Biochemist: The target is a pyridoxamine 5'-phosphate oxidase family protein from Thermoplasmata.

Target sequence: MAKLTQQMADIFRNNKTIMLATASKDGVPNVAPMGMVILQDDLETIWIVDNYMNKTLCNLLDNPVCAISVVEPGTPPISFEFKGDVTIENSGADYEKAVAFAHSKSDKYPANNLLKIRIKEIYNETPGPGAGSKV

Starting nanobody, numbered sequentially along the chain: QWQLVESGGGLVQAGGSLRLSCTASGFTVSRNSMAWYRQTAGNEREWVAFIFPNGNTMYAKSVKGRFTISRDNAKNTVYLQMNSLKPEDTAVYYCATYEDDYSYIEPDLYWGQGTPVTVSS

Predicted starting complex, target first:
Amino acid sequence: MAKLTQQMADIFRNNKTIMLATASKDGVPNVAPMGMVILQDDLETIWIVDNYMNKTLCNLLDNPVCAISVVEPGTPPISFEFKGDVTIENSGADYEKAVAFAHSKSDKYPANNLLKIRIKEIYNETPGPGAGSKV
Amino acid sequence: QWQLVESGGGLVQAGGSLRLSCTASGFTVSRNSMAWYRQTAGNEREWVAFIFPNGNTMYAKSVKGRFTISRDNAKNTVYLQMNSLKPEDTAVYYCATYEDDYSYIEPDLYWGQGTPVTVSS
Repeated sequence: MAKLTQQMADIFRNNKTIMLATASKDGVPNVAPMGMVILQDDLETIWIVDNYMNKTLCNLLDNPVCAISVVEPGTPPISFEFKGDVTIENSGADYEKAVAFAHSKSDKYPANNLLKIRIKEIYNETPGPGAGSKV
Repeated sequence: QWQLVESGGGLVQAGGSLRLSCTASGFTVSRNSMAWYRQTAGNEREWVAFIFPNGNTMYAKSVKGRFTISRDNAKNTVYLQMNSLKPEDTAVYYCATYEDDYSYIEPDLYWGQGTPVTVSS
């Protein structure tokens, strides 16, 4: 189990769009941008609202793991990779909160599923000493 | 080449039923979100029903409880069962899918040719 530091959380929340990486059971990768993303206050869980997922959803139904990369530009840039396990919900209290979040942006969003990502591993990708190390 | 072919439209009396079919080629319906839309004269196409890869469904308020979307994965076909039809359901019905994978913008859609449905009073 892994928990984001406040610095990591700030960088995460400053990214308006994150890149979500998934893979099929055969290892065929997919990367898609996600904009309806909420880092939970526990700093261990990330929520994503599924409005229009196709390939990502297919991968997660078969292989429920993912990776996320965030970068804060600079010299050097500050960068982290988050790896986690995914559960998919379409009912219950958490799902209803996700629907409300999506509908606060537009009532036309279908909010088909809530993806709940439990962070398992964090890697420091910032260039320099310790680059690529598990945190 | 992704293709969608609708069938099953026609003339029906109010209160009647129709079942529309949409056969896909070039992709697998069970791995894509599939939708039915409809278009009345002088209006934009409006969504009617979705079926998602996980089997969940969603319906427009105007048809909920009367229409059912389903699929047959072996036939690569999506259906729209329309019951208790009303004259306002008169429209051209389109099967649609999308191949993009975004959570924050509406995707570009692939469309079939459409199948007209007329509900007479």

Structural biologist: Every structure and change in binding here is a prediction, and none is a measurement.

Biochemist: What does D101R, in the binder's CDR3, do?

Structural biologist: Predicted affinity falls. Binder Asp101 hydrogen-bonds to target Asn30 and Thr56 and the backbone of Asn54 and Thr56, while resting against Ala32 and Lys55. With arginine, no reliable binding mode emerges. A long, positive side chain probably cannot replace a compact hydrogen-bond acceptor here. The starting design remains the incumbent.

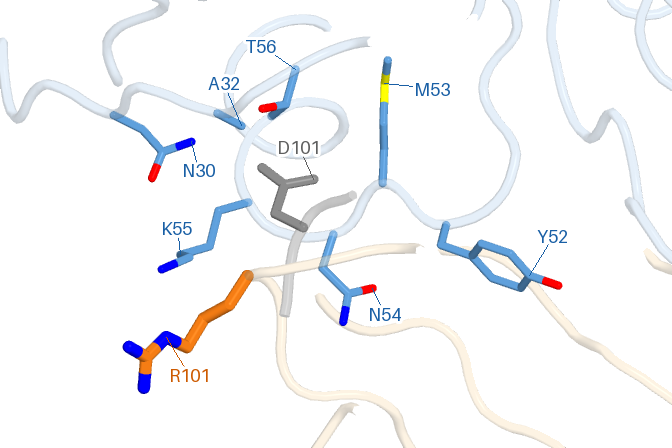
D101R laid onto the earlier pose near target Asn30, Asn54 and Thr56, with the old side chain gray, the new one orange and target residues blue. Dashes in these pictures mark polar contacts in a single prediction; the description keeps to bonds found in a majority of the models.

Biochemist: How about N54I/Y104S, in CDR2 and CDR3?

Structural biologist: That mutant ranks better and becomes the incumbent. Binder position 54 gives up a hydrogen bond to target Asn113, keeps Leu61 and reaches Ile88, both plausible partners for isoleucine. Binder Tyr104 lies against target Pro33 and Gly35, with a backbone hydrogen bond to Tyr109, whereas serine only grazes Tyr52 and Tyr109. Elsewhere, binder Thr57 and Met58 pick up target Asn90 and Asn112, respectively. Both substitutions carry forward, and neither can take the credit alone.

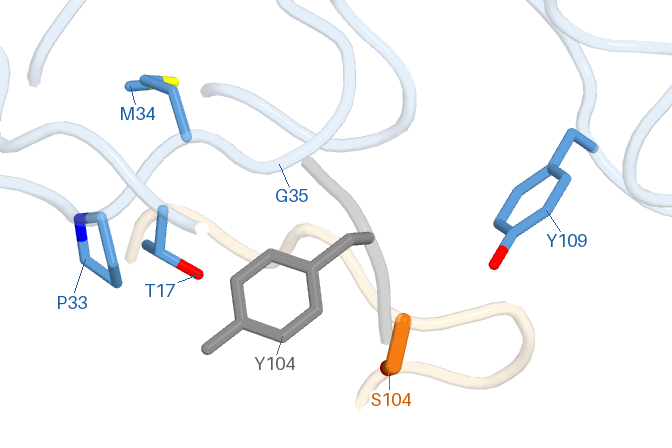
Y104S with target Pro33, Gly35 and Tyr109.

Biochemist: What happens with D100G in CDR3?

Structural biologist: It scores far below the incumbent. Binder Asp100 forms a salt bridge with target Lys55, and with glycine the nanobody's placement becomes uncertain. Removing the side chain sacrifices a polar contact and may also make the loop too flexible.

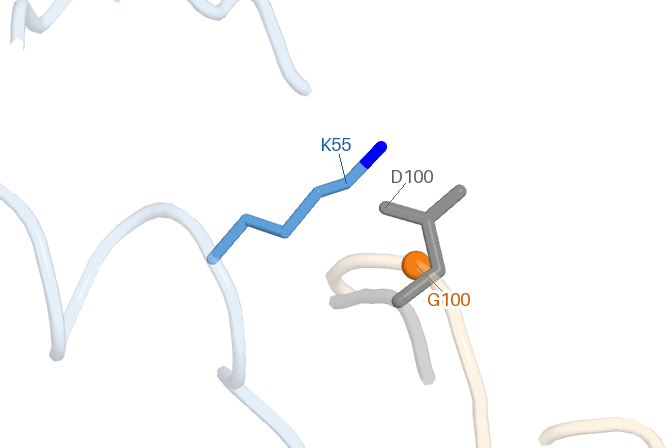
D100G with target Lys55.

Biochemist: And R31M/D100G, which adds a CDR1 substitution?

Structural biologist: Predicted affinity is much lower than the incumbent's. Binder Arg31 lies against target Cys58 and pairs with Asp62, so this mutant removes the charged partners of both Asp62 and Lys55. It has no convincing pose. Since D100G is already damaging alone, methionine's share is unclear.

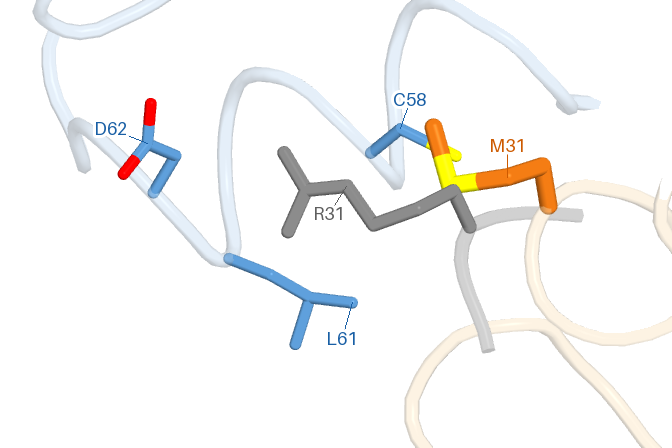
R31M with target Cys58, Leu61 and Asp62.

Biochemist: Where does R31Y/P107M land?

Structural biologist: It ranks far worse. Tyrosine lacks the charge that binder Arg31 offers target Asp62, while methionine replaces the rigid CDR3 proline resting on target Tyr52. The modelled complex is too uncertain to show new contacts, and either substitution could be responsible.

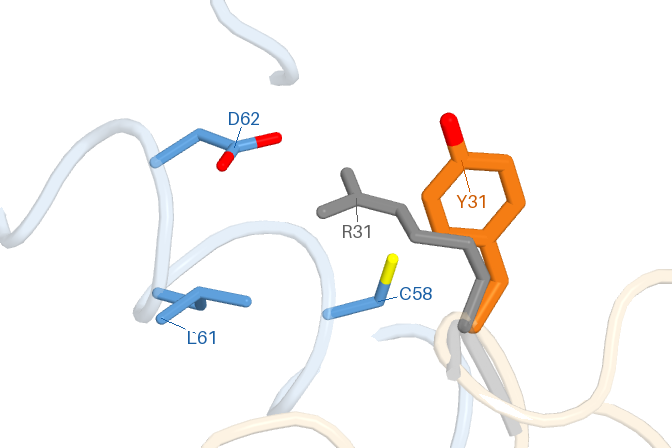
R31Y laid onto the earlier pose beside target Cys58, Leu61 and Asp62.

Biochemist: What about R31M by itself?

Structural biologist: That is a large predicted loss, with no dependable pose. Methionine could in principle cover target Cys58, but it offers Asp62 no positive partner. I infer that arginine's polar, charged tip suits this stretch of target helix.

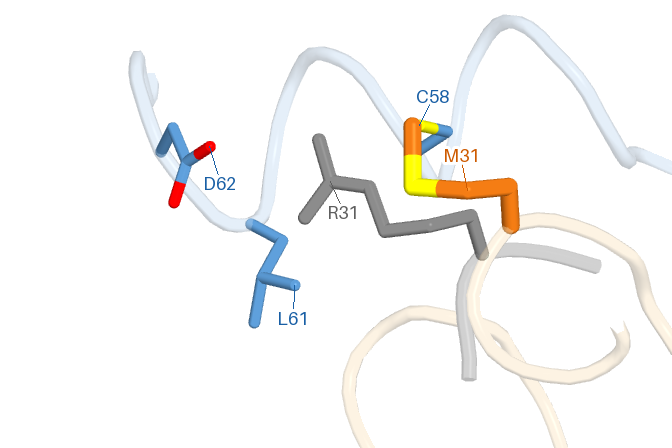
R31M beside target Cys58, Leu61 and Asp62.

Biochemist: How does Y98I, in CDR3, fare?

Structural biologist: Predicted affinity falls sharply. Binder Tyr98 sits against target Tyr52 and Asn54, hydrogen-bonds to the backbone of Met53, and uses its own backbone to bond to Asn54. The isoleucine mutant cannot be placed with confidence. In this incumbent, the ring or its hydroxyl seems to help seat CDR3.

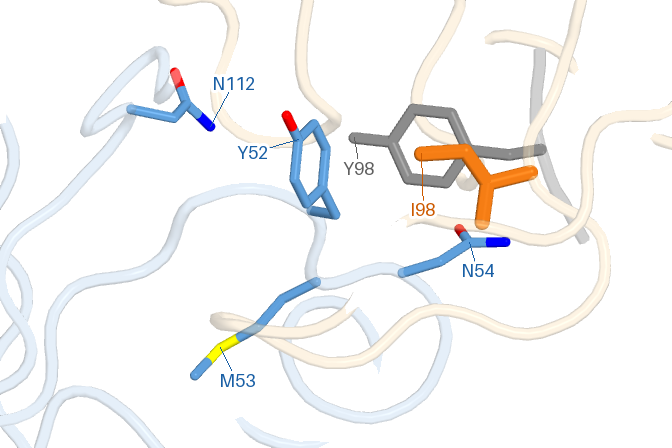
Y98I with target Tyr52, Met53 and Asn54.

Biochemist: And D101H?

Structural biologist: It scores far below the incumbent. Binder Asp101 hydrogen-bonds to target Asn30, Thr56 and the backbone from Asn54 to Thr56, where a helix begins. Such sites often welcome a carboxylate. Histidine is bulkier and usually neutral, which may explain why no clear binding mode appears.

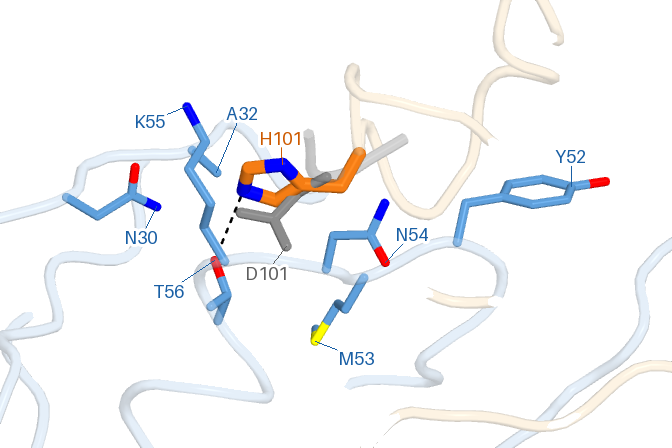
D101H with target Asn30, Asn54, Lys55 and Thr56.

Biochemist: What comes of I54L/Y98G?

Structural biologist: A large predicted loss. Leucine reshapes the binder side chain facing target Leu61 and Ile88, and glycine strips away the ring that meets target Tyr52 and Asn54. The pose is unresolved. I suspect the glycine, given the Y98I result, but the pair does not separate the effects.

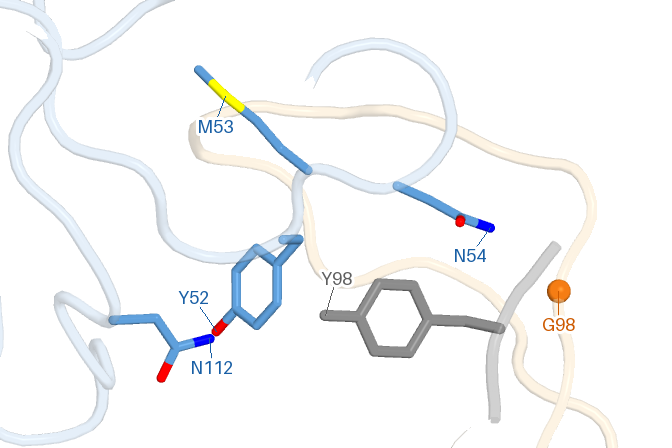
Y98G with target Tyr52, Met53 and Asn54.

Biochemist: How does D101Y compare with the incumbent?

Structural biologist: It ranks far worse, again without a trustworthy pose. Tyrosine can hydrogen-bond, but its hydroxyl probably reaches too far to reproduce aspartate's bonds around target Thr56. Like arginine and histidine, it adds bulk and removes negative charge at once.

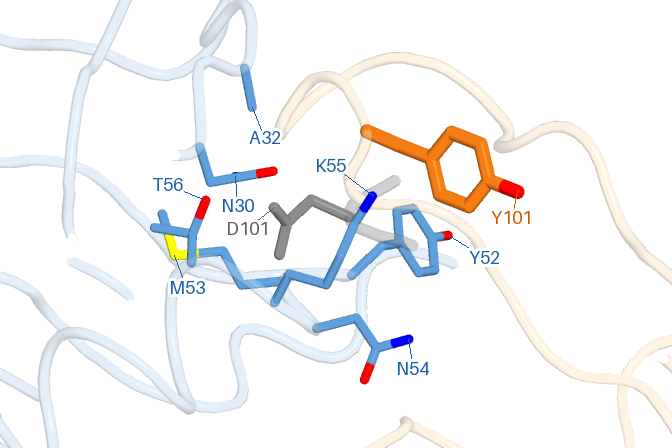
D101Y with target Asn30, Ala32 and Thr56.

Biochemist: What does I54G do in CDR2?

Structural biologist: Predicted affinity rises sharply, making this the incumbent. Binder Ile54 touches target Leu61 and Ile88, whereas glycine only brushes Leu61. Meanwhile, binder Ser33 and Asn56 gain hydrogen bonds to target Asn54 and Asn90, respectively, and binder Phe52 trades target Leu57 for Pro110. Glycine's small size or backbone freedom may let its neighbours settle better. The gain comes despite binder Arg31 losing its salt bridge and Ser33 its bond to the target Met53 backbone, so that salt bridge is evidently not always needed.

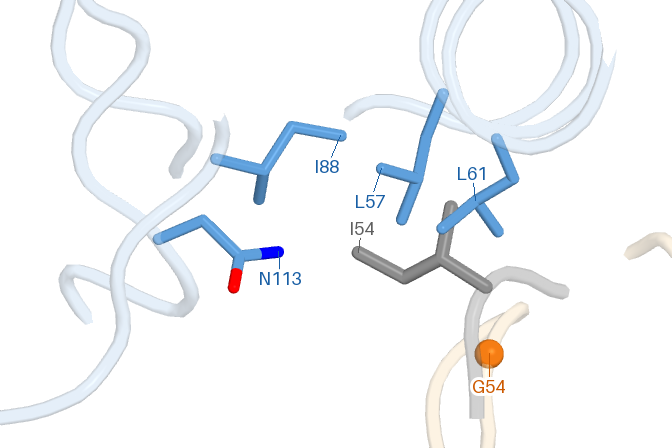
I54G with target Leu57, Leu61, Ile88 and Asn113.

Biochemist: What about P107M alone, on that background?

Structural biologist: Predicted affinity is much lower. Methionine still meets target Tyr52, as proline does, so that contact does not explain the result. However, binder Ser103 loses target Met34 and Gly35, and binder Met58 loses target Asn112, although the Arg31 salt bridge returns. Proline may hold CDR3 in a shape that supports contacts elsewhere.

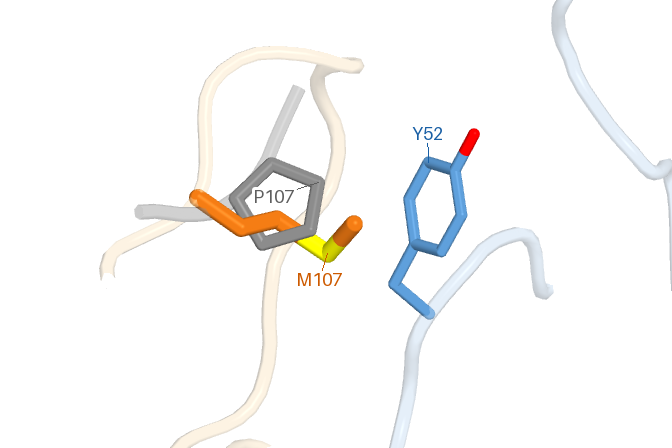
P107M with target Tyr52.

Biochemist: And D100N?

Structural biologist: Predicted affinity is essentially unchanged, and the incumbent keeps aspartate. The salt bridge to target Lys55 becomes a hydrogen bond, and binder Phe50 loses touch with target Tyr52. Set beside D100G, this suggests that a short polar side chain matters more here than its charge.

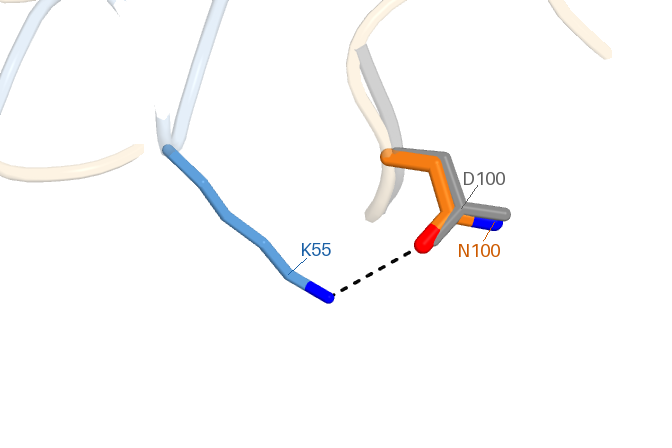
D100N with target Lys55.

Biochemist: How does Y98I fare on the present incumbent?

Structural biologist: It ranks better and is carried forward. Isoleucine keeps the contact with target Tyr52 and the backbone hydrogen bond to Asn54, but lacks tyrosine's bond to the Tyr52 backbone. Binder Asn32 and Glu99 now lean on target Asn54, and binder Asp100 exchanges its salt bridge for a backbone pairing with target Tyr52. Binder Asp101 loses its bonds to target Asn30 and the Asn54 backbone.

The same substitution is a large predicted loss when the binder carries Ile54, and Gly54 is the only difference between those backgrounds. Perhaps the smaller CDR2 residue lets the interface rearrange around Ile98.

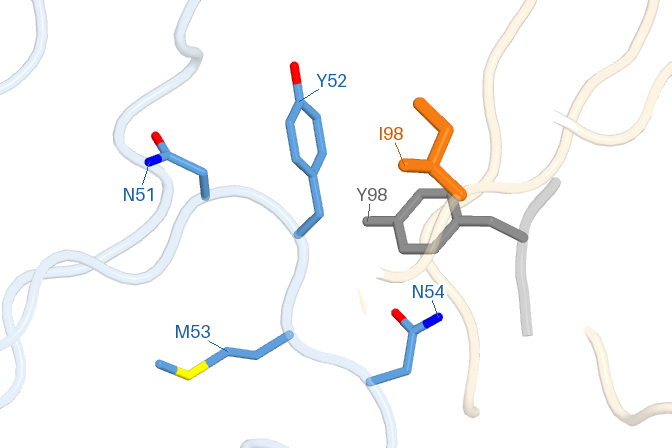
Y98I with target Asn51, Tyr52, Met53 and Asn54.

Biochemist: What is the effect of D100F?

Structural biologist: The mutant scores far below the incumbent. Binder Asp100 lies against target Tyr52 and pairs with its backbone, but phenylalanine finds no lasting partner. Binder Glu99 also loses target Asn54, and binder Asp101 loses Ala32 and Met34. New contacts from binder Ile105 and Glu106 to target Tyr109 and Lys108 do not compensate. The large ring probably shifts the loop.

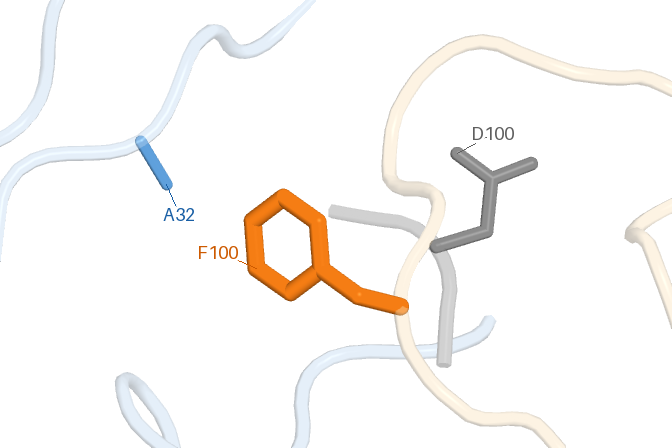
D100F near target Ala32, with the old binder laid onto the new pose.

Biochemist: And G54W?

Structural biologist: Predicted affinity falls steeply. Binder Gly54 makes only glancing contact with target Leu61, and tryptophan leaves the nanobody without a well-defined pose. Crowding is a likely reason, consistent with glycine outranking isoleucine here.

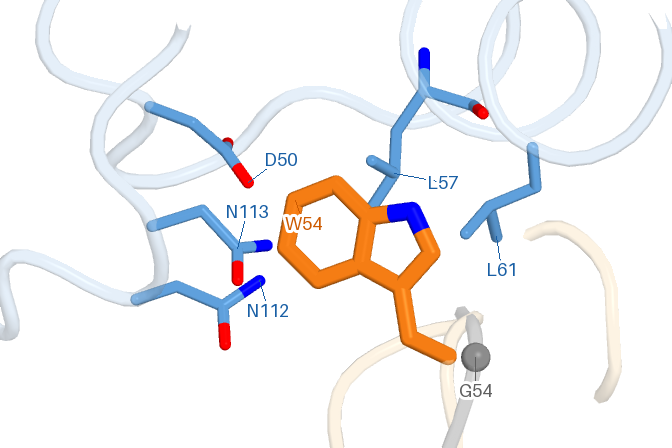
G54W laid onto the earlier pose near target Leu57, Leu61, Asn112 and Asn113.

Biochemist: What happens with F52P/D101Y?

Structural biologist: It ranks far worse. Proline removes the CDR2 ring that covers target Pro110 and Asn112, and may distort the backbone. Tyrosine replaces the aspartate that hydrogen-bonds to target Thr56 and nestles against Ala32, Met34 and Met53. No reliable complex emerges. D101Y is damaging alone in an earlier background, so proline's contribution remains unknown.

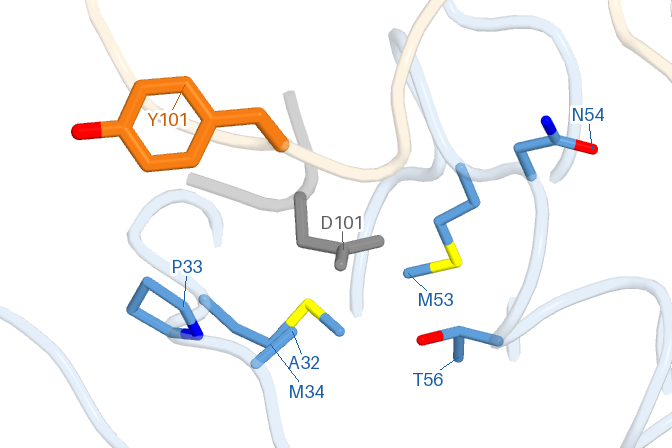
D101Y with target Ala32, Met34, Met53 and Thr56.

Biochemist: Which design ranks best overall?

Structural biologist: The one carrying N54G/Y98I/Y104S relative to the start. Its predicted affinity is far higher than the starting nanobody's, and its interface is modelled with confidence.

Final sequence: QWQLVESGGGLVQAGGSLRLSCTASGFTVSRNSMAWYRQTAGNEREWVAFIFPGGNTMYAKSVKGRFTISRDNAKNTVYLQMNSLKPEDTAVYYCATIEDDYSSIEPDLYWGQGTPVTVSS

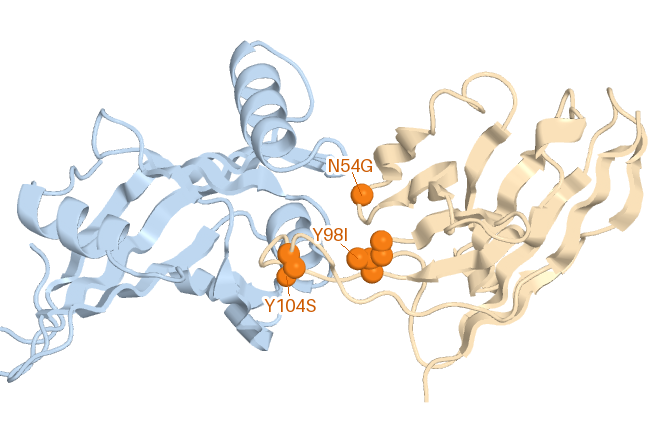
The whole final complex, with the target pale blue, the binder pale orange and side chains that differ from the start as orange spheres.

Biochemist: So what does this target want from a binder?

Structural biologist: The predictions favor a close fit around target Tyr52 through Cys58. Binder Phe50, Ile98, Asp100 and Pro107 surround target Tyr52, while binder Asn32, Ser33 and the Ile98 backbone hydrogen-bond to target Asn54. On the flanks, binder Phe52 covers target Pro110, binder Asn56 bonds to target Asn90, Asn112 and Asn113, and binder Tyr102 pairs with the backbone of target Pro33 and Gly35, though no mutant isolates those flanking residues.

In the binder, they favor aspartate at 101, arginine at 31, proline at 107, a short polar residue such as aspartate or asparagine at 100, and glycine at 54. Position 98 depends on context, with isoleucine preferred alongside Gly54 and tyrosine alongside Ile54. Serine fits at 104, although its own benefit is unproven.

They disfavor bulky replacements at 54, 100 and 101, glycine at 100, and methionine at 31 or 107. At these positions, a side chain that lets the loops settle appears to be worth more than added hydrophobic surface.